Scientist: The target is thioredoxin, with this sequence: MRELTLYNEDNFREIERHEGVAVVRFSAPWCPPCQMSEDIFNHFAEQIESDIKVGKVNVDLAPVLTTKYEIWGMPSVLMFKDGQLVQRIPGVKSAGFYQQALLELKKGQ

The starting binder is a nanobody, with this sequence: QLQLVESGGGLVQAGGSMRLSCAASRNIEHYGVGWHRQAPGKQRELVAKILFLILDYADSVKGRFTISRDNTKNTVYLQMNSLKVEDTAVYYCAARDGWSGELYWGQGTQVTVSS

In silico complex, binder last:
Amino acid sequence: MRELTLYNEDNFREIERHEGVAVVRFSAPWCPPCQMSEDIFNHFAEQIESDIKVGKVNVDLAPVLTTKYEIWGMPSVLMFKDGQLVQRIPGVKSAGFYQQALLELKKGQ
Amino acid sequence: QLQLVESGGGLVQAGGSMRLSCAASRNIEHYGVGWHRQAPGKQRELVAKILFLILDYADSVKGRFTISRDNTKNTVYLQMNSLKVEDTAVYYCAARDGWSGELYWGQGTQVTVSS
Repeated sequence: MRELTLYNEDNFREIERHEGVAVVRFSAPWCPPCQMSEDIFNHFAEQIESDIKVGKVNVDLAPVLTTKYEIWGMPSVLMFKDGQLVQRIPGVKSAGFYQQALLELKKGQ
Repeated sequence: QLQLVESGGGLVQAGGSMRLSCAASRNIEHYGVGWHRQAPGKQRELVAKILFLILDYADSVKGRFTISRDNTKNTVYLQMNSLKVEDTAVYYCAARDGWSGELYWGQGTQVTVSS
């Protein structure tokens, strides 16, 4: 089982300085859509290449990040290329949706 | 499918107060909700939002504006105090569904602050 890094204001620079692809899920433990979709995201994360950074942000513990990246609803999955936000996926989506979004991001390289 | 209807706008003197309301056509408890505004010749900007327990305000309105919600009435409020001429804009209610990810907008309500 792939362990997902917990990001916050103290360590998010690892995403912003990463040369490559990163995928970050913004959520909260008390958020019903987040609770119901957590396993979907975890399964997606287990199936992607190991050089892709994958992590999560608890919005209650990272309000500056939540504001900076304009998170309006939870869950939201953000995808980064070379430290730049390039894909924003709000709402509950299937693992296939996330896989397809990741493919489109890679093709744009 | 979700409808948002703003009300409460109008003309007010600088230094005055005004409360905007946004009535939703259904329960929006799990939505991220908020207010944006667009002044003539400017881009639409966030004024205030509620994302569950997180309240976020634009720097220009901190200490003057308060966002709140009443889930029993499916309504979002913006209390605006100490109004300035630069607060003149069309104010839009917005809501984002956490399940679908869809973002909904109201039609807007004009706020005009006269000196």

How does it sit on the target?

Colleague: Much of it gathers around the target's Trp72, which meets the binder's His36, Leu46, Lys49, Ala94 and Arg96. In CDR2, Phe52 lies against target Trp30 and Ile54 against target Val59, while Trp99 of CDR3 rests on target Pro32, Pro33 and Val92. Numbering is sequential along each chain, not an antibody scheme. Every verdict on binding is computed from predicted structures, with nothing measured.

Scientist: What does the binder mutation G98R do?

Colleague: Predicted affinity falls. Gly98 in CDR3 only grazes the target's Pro33, Met74, Pro75, Gly91 and Val92, and with arginine there the complex has no reliable predicted arrangement. A long, charged side chain probably cannot fit this enclosed spot. The start remains the incumbent, the best design so far, on which each variant is built and against which it is judged.

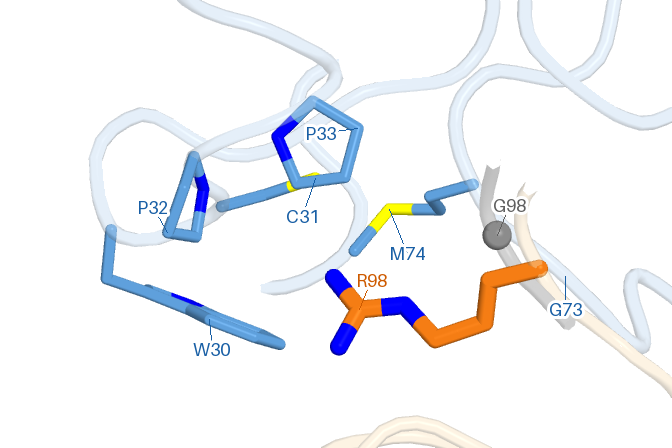
G98R is shown with the old side chain in gray, the new one in orange, and target residues including Pro33, Gly73 and Met74 in blue. Dashes in these pictures mark polar contacts in a single prediction; the text goes by what most predictions agree on, which may be fewer bonds.

Scientist: And G98P, at the same position?

Colleague: Predicted affinity holds steady. Proline rests on target Pro33, while binder Leu103 gains contact with target Trp72 and binder Asp56 loses its packing against target Thr67. A compact residue seems tolerable here, but glycine stays.

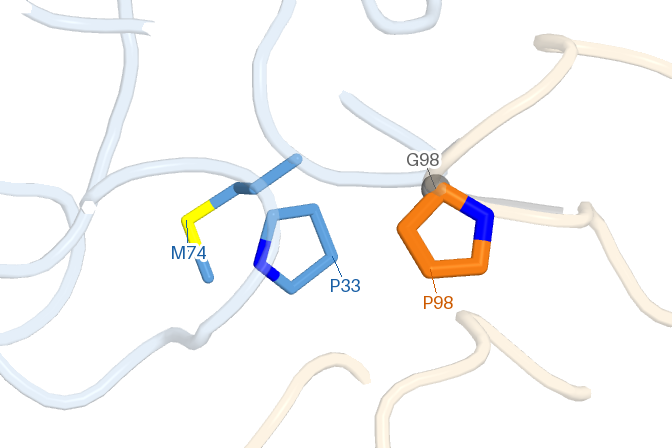
G98P is shown beside target Pro33 and Met74.

Scientist: What about V33T, in CDR1?

Colleague: There is no real change in predicted affinity, so valine is kept. Valine and threonine have similar shapes, and both merely brush target Trp72. Exchanging a methyl for a hydroxyl apparently matters little with so slight a contact.

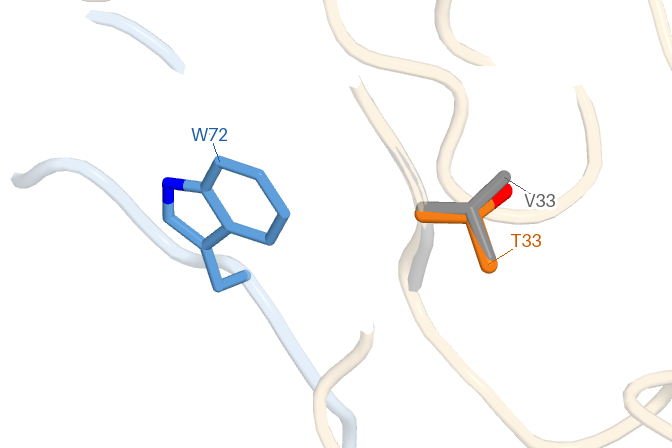
V33T is shown with target Trp72.

Scientist: How does I54N fare in CDR2?

Colleague: It leaves predicted affinity about where it was. Isoleucine lies against target Val59, whereas asparagine meets target Pro63. This helical part of the target does not seem to demand a hydrophobic partner, though the polar one offers no advantage and is not adopted.

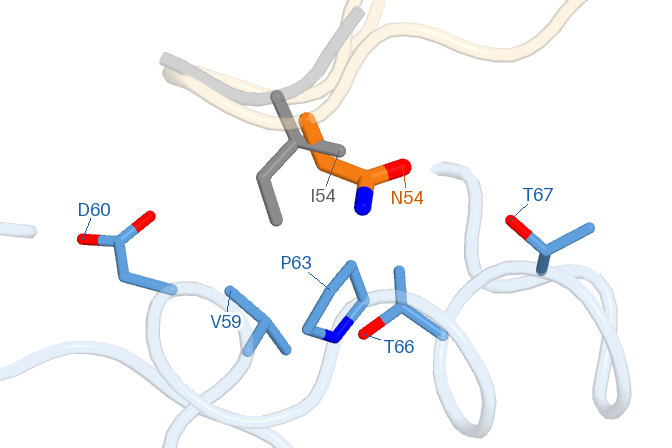
I54N appears among target Val59, Asp60, Pro63, Thr66 and Thr67.

Scientist: Back in CDR1, what happens with V33Y?

Colleague: Predicted affinity is essentially level, and the incumbent stands. Despite its size, tyrosine also only skims target Trp72. Elsewhere, binder His30 and Leu103 pick up target Pro33 and Trp72 respectively, while binder Leu46 and Phe52 let go of target Trp72 and Met74. Those shifts may cancel out.

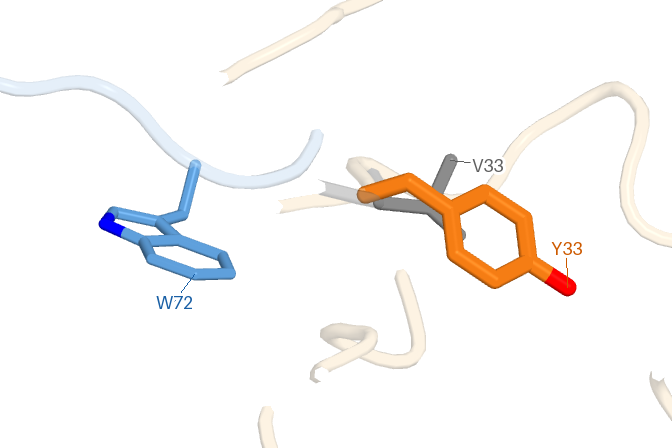
V33Y is drawn next to target Trp72.

Scientist: What does L103W do in CDR3?

Colleague: Predicted affinity rises. Leucine has no consistent contact with the target, but tryptophan reaches its Trp72. The broad indole ring plausibly covers aromatic surface that leucine leaves exposed. Binder His30 also gains target Pro33 and binder Ile54 gains target Pro63, while binder Leu51 loses target Gly73 and binder Ala94 loses target Trp72. This variant becomes the incumbent.

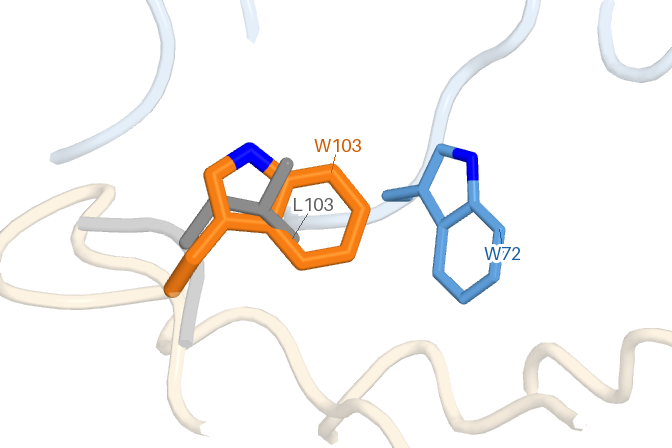
L103W is shown with target Trp72.

Scientist: On that background, what about I54Y?

Colleague: Predicted affinity falls sharply, so isoleucine stays. In the incumbent it nestles against target Val59, Pro63 and Thr66, whereas the tyrosine variant cannot be placed on the target with confidence. Since asparagine is tolerated here, the likely trouble is the ring's bulk more than its polar hydroxyl.

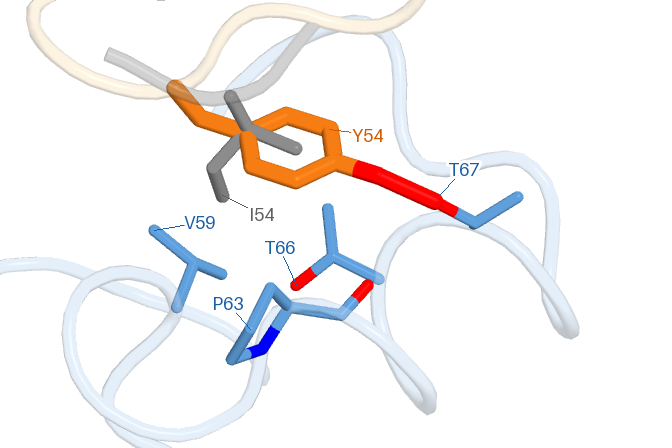
I54Y appears with target Val59, Pro63, Thr66 and Thr67.

Scientist: And H30Y, in CDR1?

Colleague: This mutation brings a rise in predicted affinity. Histidine lies on target Pro32 and Pro33; tyrosine keeps the first and trades the second for the target's Trp30. Its longer aromatic side chain may be a better match for a surface made of tryptophan and proline rings. H30Y joins L103W in the incumbent.

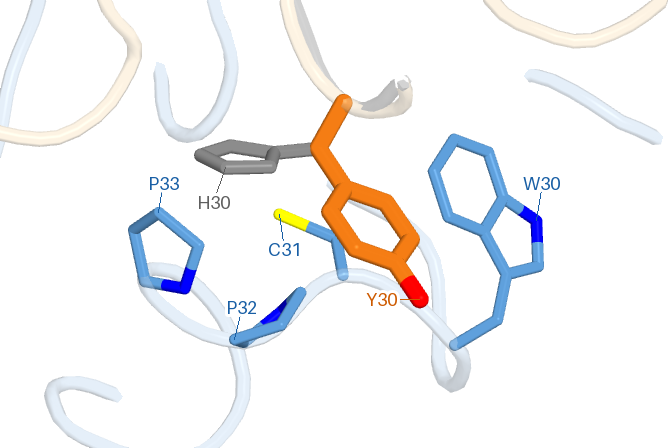
H30Y is shown beside target Trp30, Cys31, Pro32 and Pro33.

Scientist: What comes of I54A?

Colleague: Predicted affinity hardly moves. Alanine still meets target Pro63 and Thr66 but no longer reaches Val59. Meanwhile binder Glu29 gains target Trp30, and binder Tyr30 adds target Cys31 and Pro33, which might offset the loss. Isoleucine's full length seems dispensable, but the mutation is not carried forward.

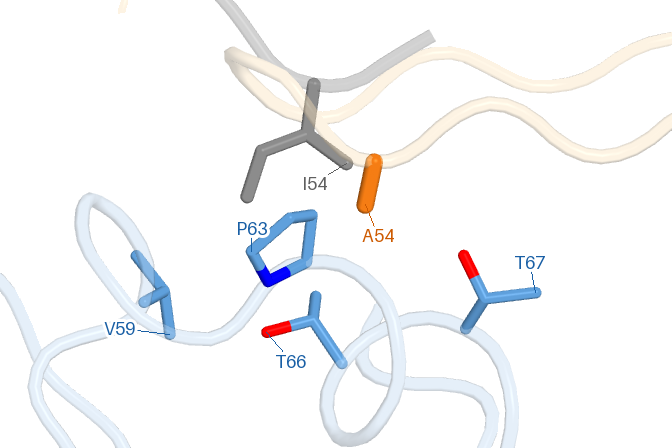
I54A is drawn with target Val59, Pro63, Thr66 and Thr67.

Scientist: How about I54F?

Colleague: There is a large fall in predicted affinity, and the incumbent is unchanged. Phenylalanine touches target Pro63 and Thr66 and loses Val59, just as alanine does, so those contacts do not explain the result. Nearby, binder Asp56 comes away from target Thr67 and binder Leu51 gains target Trp72. Taken with the tyrosine variant, this suggests that a rigid ring at position 54 disturbs how CDR2 sits.

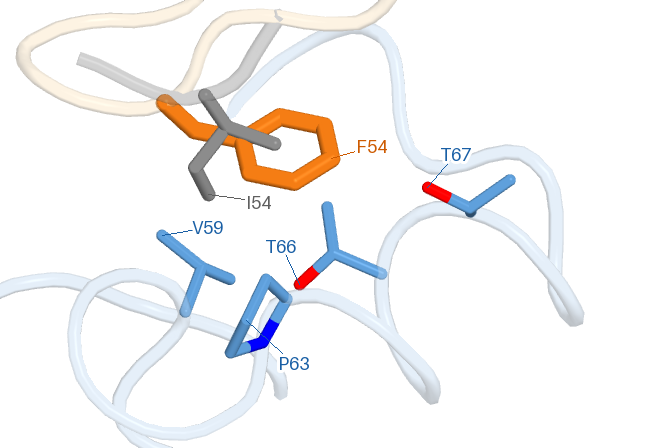
I54F is shown among target Val59, Pro63, Thr66 and Thr67.

Scientist: What is the effect of G34R, in CDR1?

Colleague: Predicted affinity falls steeply. Gly34 makes only glancing contact with target Trp72, and the arginine variant has no dependable binding geometry. Glycine's lack of a side chain may be what leaves room for the target's ring, and it is retained.

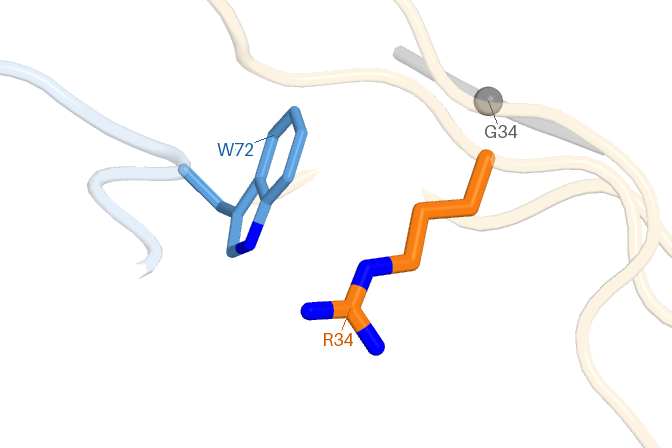
G34R appears beside target Trp72.

Scientist: And G34N?

Colleague: Here too predicted affinity falls a long way, and Gly34 stays. Its light touch on target Trp72 again gives way to an uncertain placement of the binder. Asparagine is neutral and much shorter than arginine, so a shortage of space is a better common explanation than charge. A residue can apparently matter for the room it leaves.

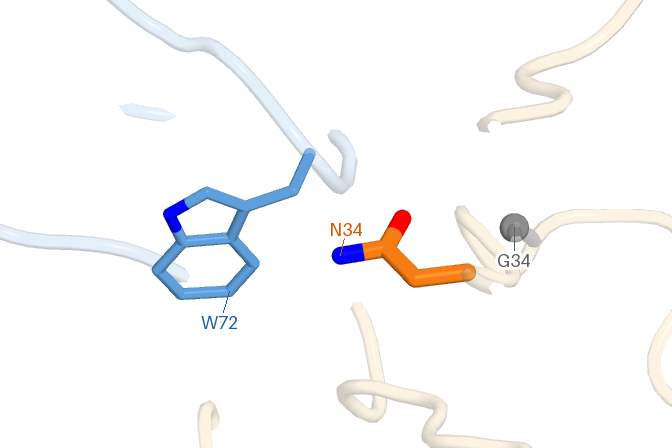
G34N appears beside target Trp72.

Scientist: In CDR3, what does R96Q do?

Colleague: Predicted affinity rises substantially. In the incumbent, arginine lies against target Trp72 and Pro90. Glutamine keeps both, adds contact with target Gly73 and forms a hydrogen bond to that residue's backbone. Its neutral amide seems to have the reach to pair with the exposed main chain, and it may also spare the cost of partly burying a charge. R96Q is carried forward with H30Y and L103W.

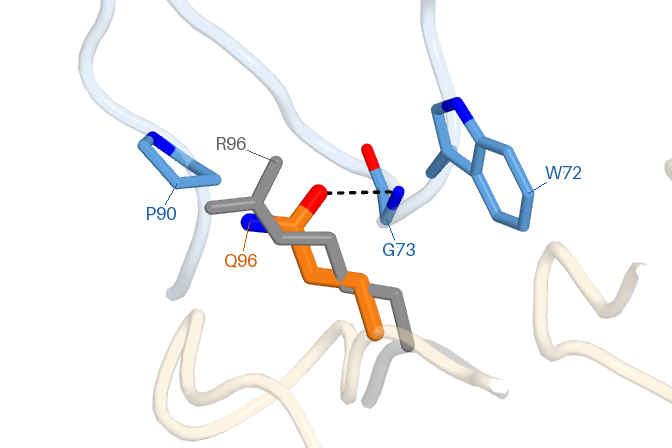
R96Q is shown with target Trp72, Gly73 and Pro90.

Scientist: What if W103L now restores the starting leucine?

Colleague: Predicted affinity falls heavily. Tryptophan sits firmly against target Trp72, which leucine scarcely reaches. Binder Leu51 and Ala94 gain contact with that same ring but evidently do not compensate. The large aromatic appears to matter with the other two mutations present as well, so Trp103 stays.

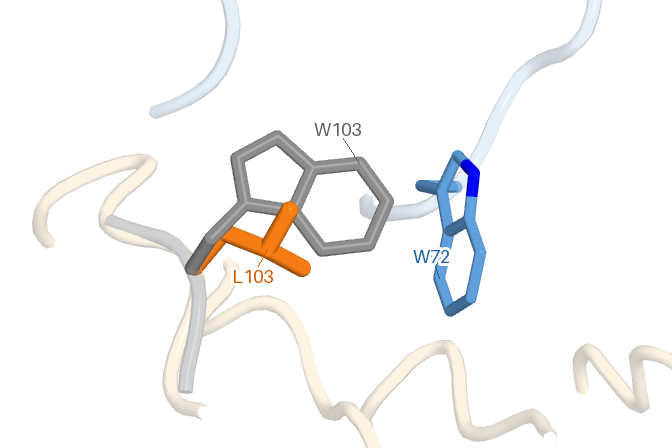
W103L is drawn with target Trp72.

Scientist: How does F52V fare in CDR2?

Colleague: Predicted affinity is much the same. Valine meets target Trp30 as phenylalanine does, and binder Tyr30 adds target Pro33. A smaller hydrophobic side chain seems sufficient, though the variant does not displace the incumbent.

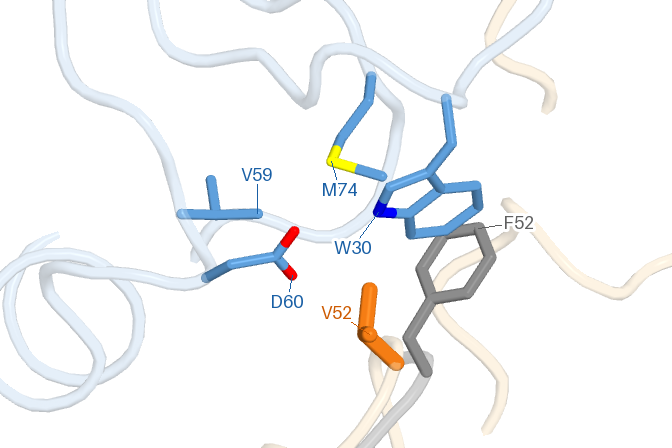
F52V is shown among target Trp30, Val59, Asp60 and Met74.

Scientist: And F52W?

Colleague: Again predicted affinity stays flat, and phenylalanine is kept. Tryptophan rests on target Trp30 without finding another partner. With valine also tolerated, this position probably has spare room and gains little from filling it.

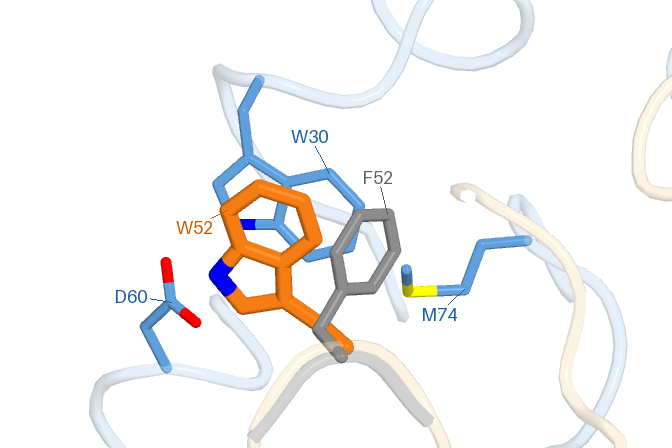
F52W is shown with target Trp30, Asp60 and Met74.

Scientist: What happens with Q96T?

Colleague: It causes a steep fall in predicted affinity, so glutamine remains. Threonine keeps contact with target Trp72 but loses target Gly73 and Pro90, along with the backbone hydrogen bond. Being neutral and polar is apparently not enough, as the short, branched side chain seems unable to span the gap.

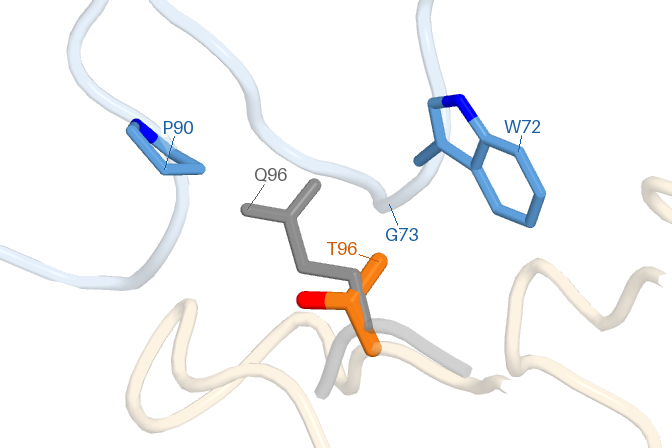
Q96T appears with target Trp72, Gly73 and Pro90.

Scientist: Which design comes out best overall?

Colleague: The one carrying H30Y, R96Q and L103W: QLQLVESGGGLVQAGGSMRLSCAASRNIEYYGVGWHRQAPGKQRELVAKILFLILDYADSVKGRFTISRDNTKNTVYLQMNSLKVEDTAVYYCAAQDGWSGEWYWGQGTQVTVSS

Its predicted affinity is far above that of the start, and its interface is modelled with confidence.

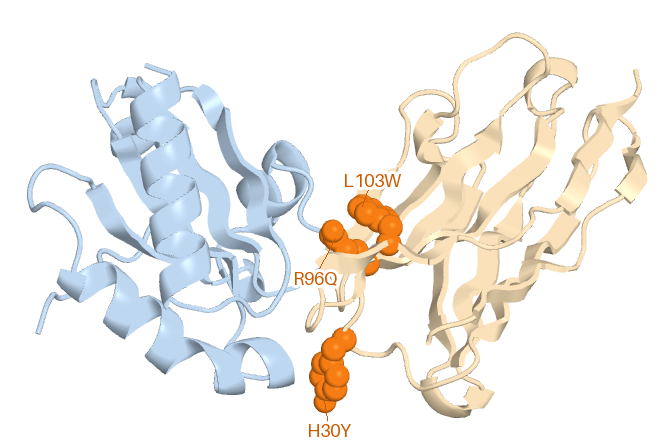
The whole final complex is shown with the target in pale blue, the binder in pale orange, and the side chains changed by H30Y, R96Q and L103W as orange spheres.

Scientist: So what does this target want from a binder?

Colleague: The predictions favor a snug enclosure for target Trp72, formed by the binder's His36, Leu46, Lys49, Gln96 and Trp103. Within it, they prefer tryptophan to leucine at 103, and at 96 a glutamine that can hydrogen bond to the backbone of target Gly73. At binder position 30 they favor tyrosine, lying against target Trp30 and Pro32.

The modelled interface also makes wide use of the target's backbone. Binder Lys49 hydrogen bonds to it at Ile71, the main chain of binder Gly32 at Trp72, and the main chains of binder Gly98 and Trp99 at Val92, although no variant isolates what these bonds contribute.

There is latitude at binder position 33, at 52 among the hydrophobic residues tried, and at 54 for isoleucine, alanine or asparagine. The predictions argue against an aromatic ring at 54, against arginine or threonine in place of Gln96, against arginine at 98, where compact glycine or proline fits, and against replacing Gly34, which seems to leave room for the target's Trp72.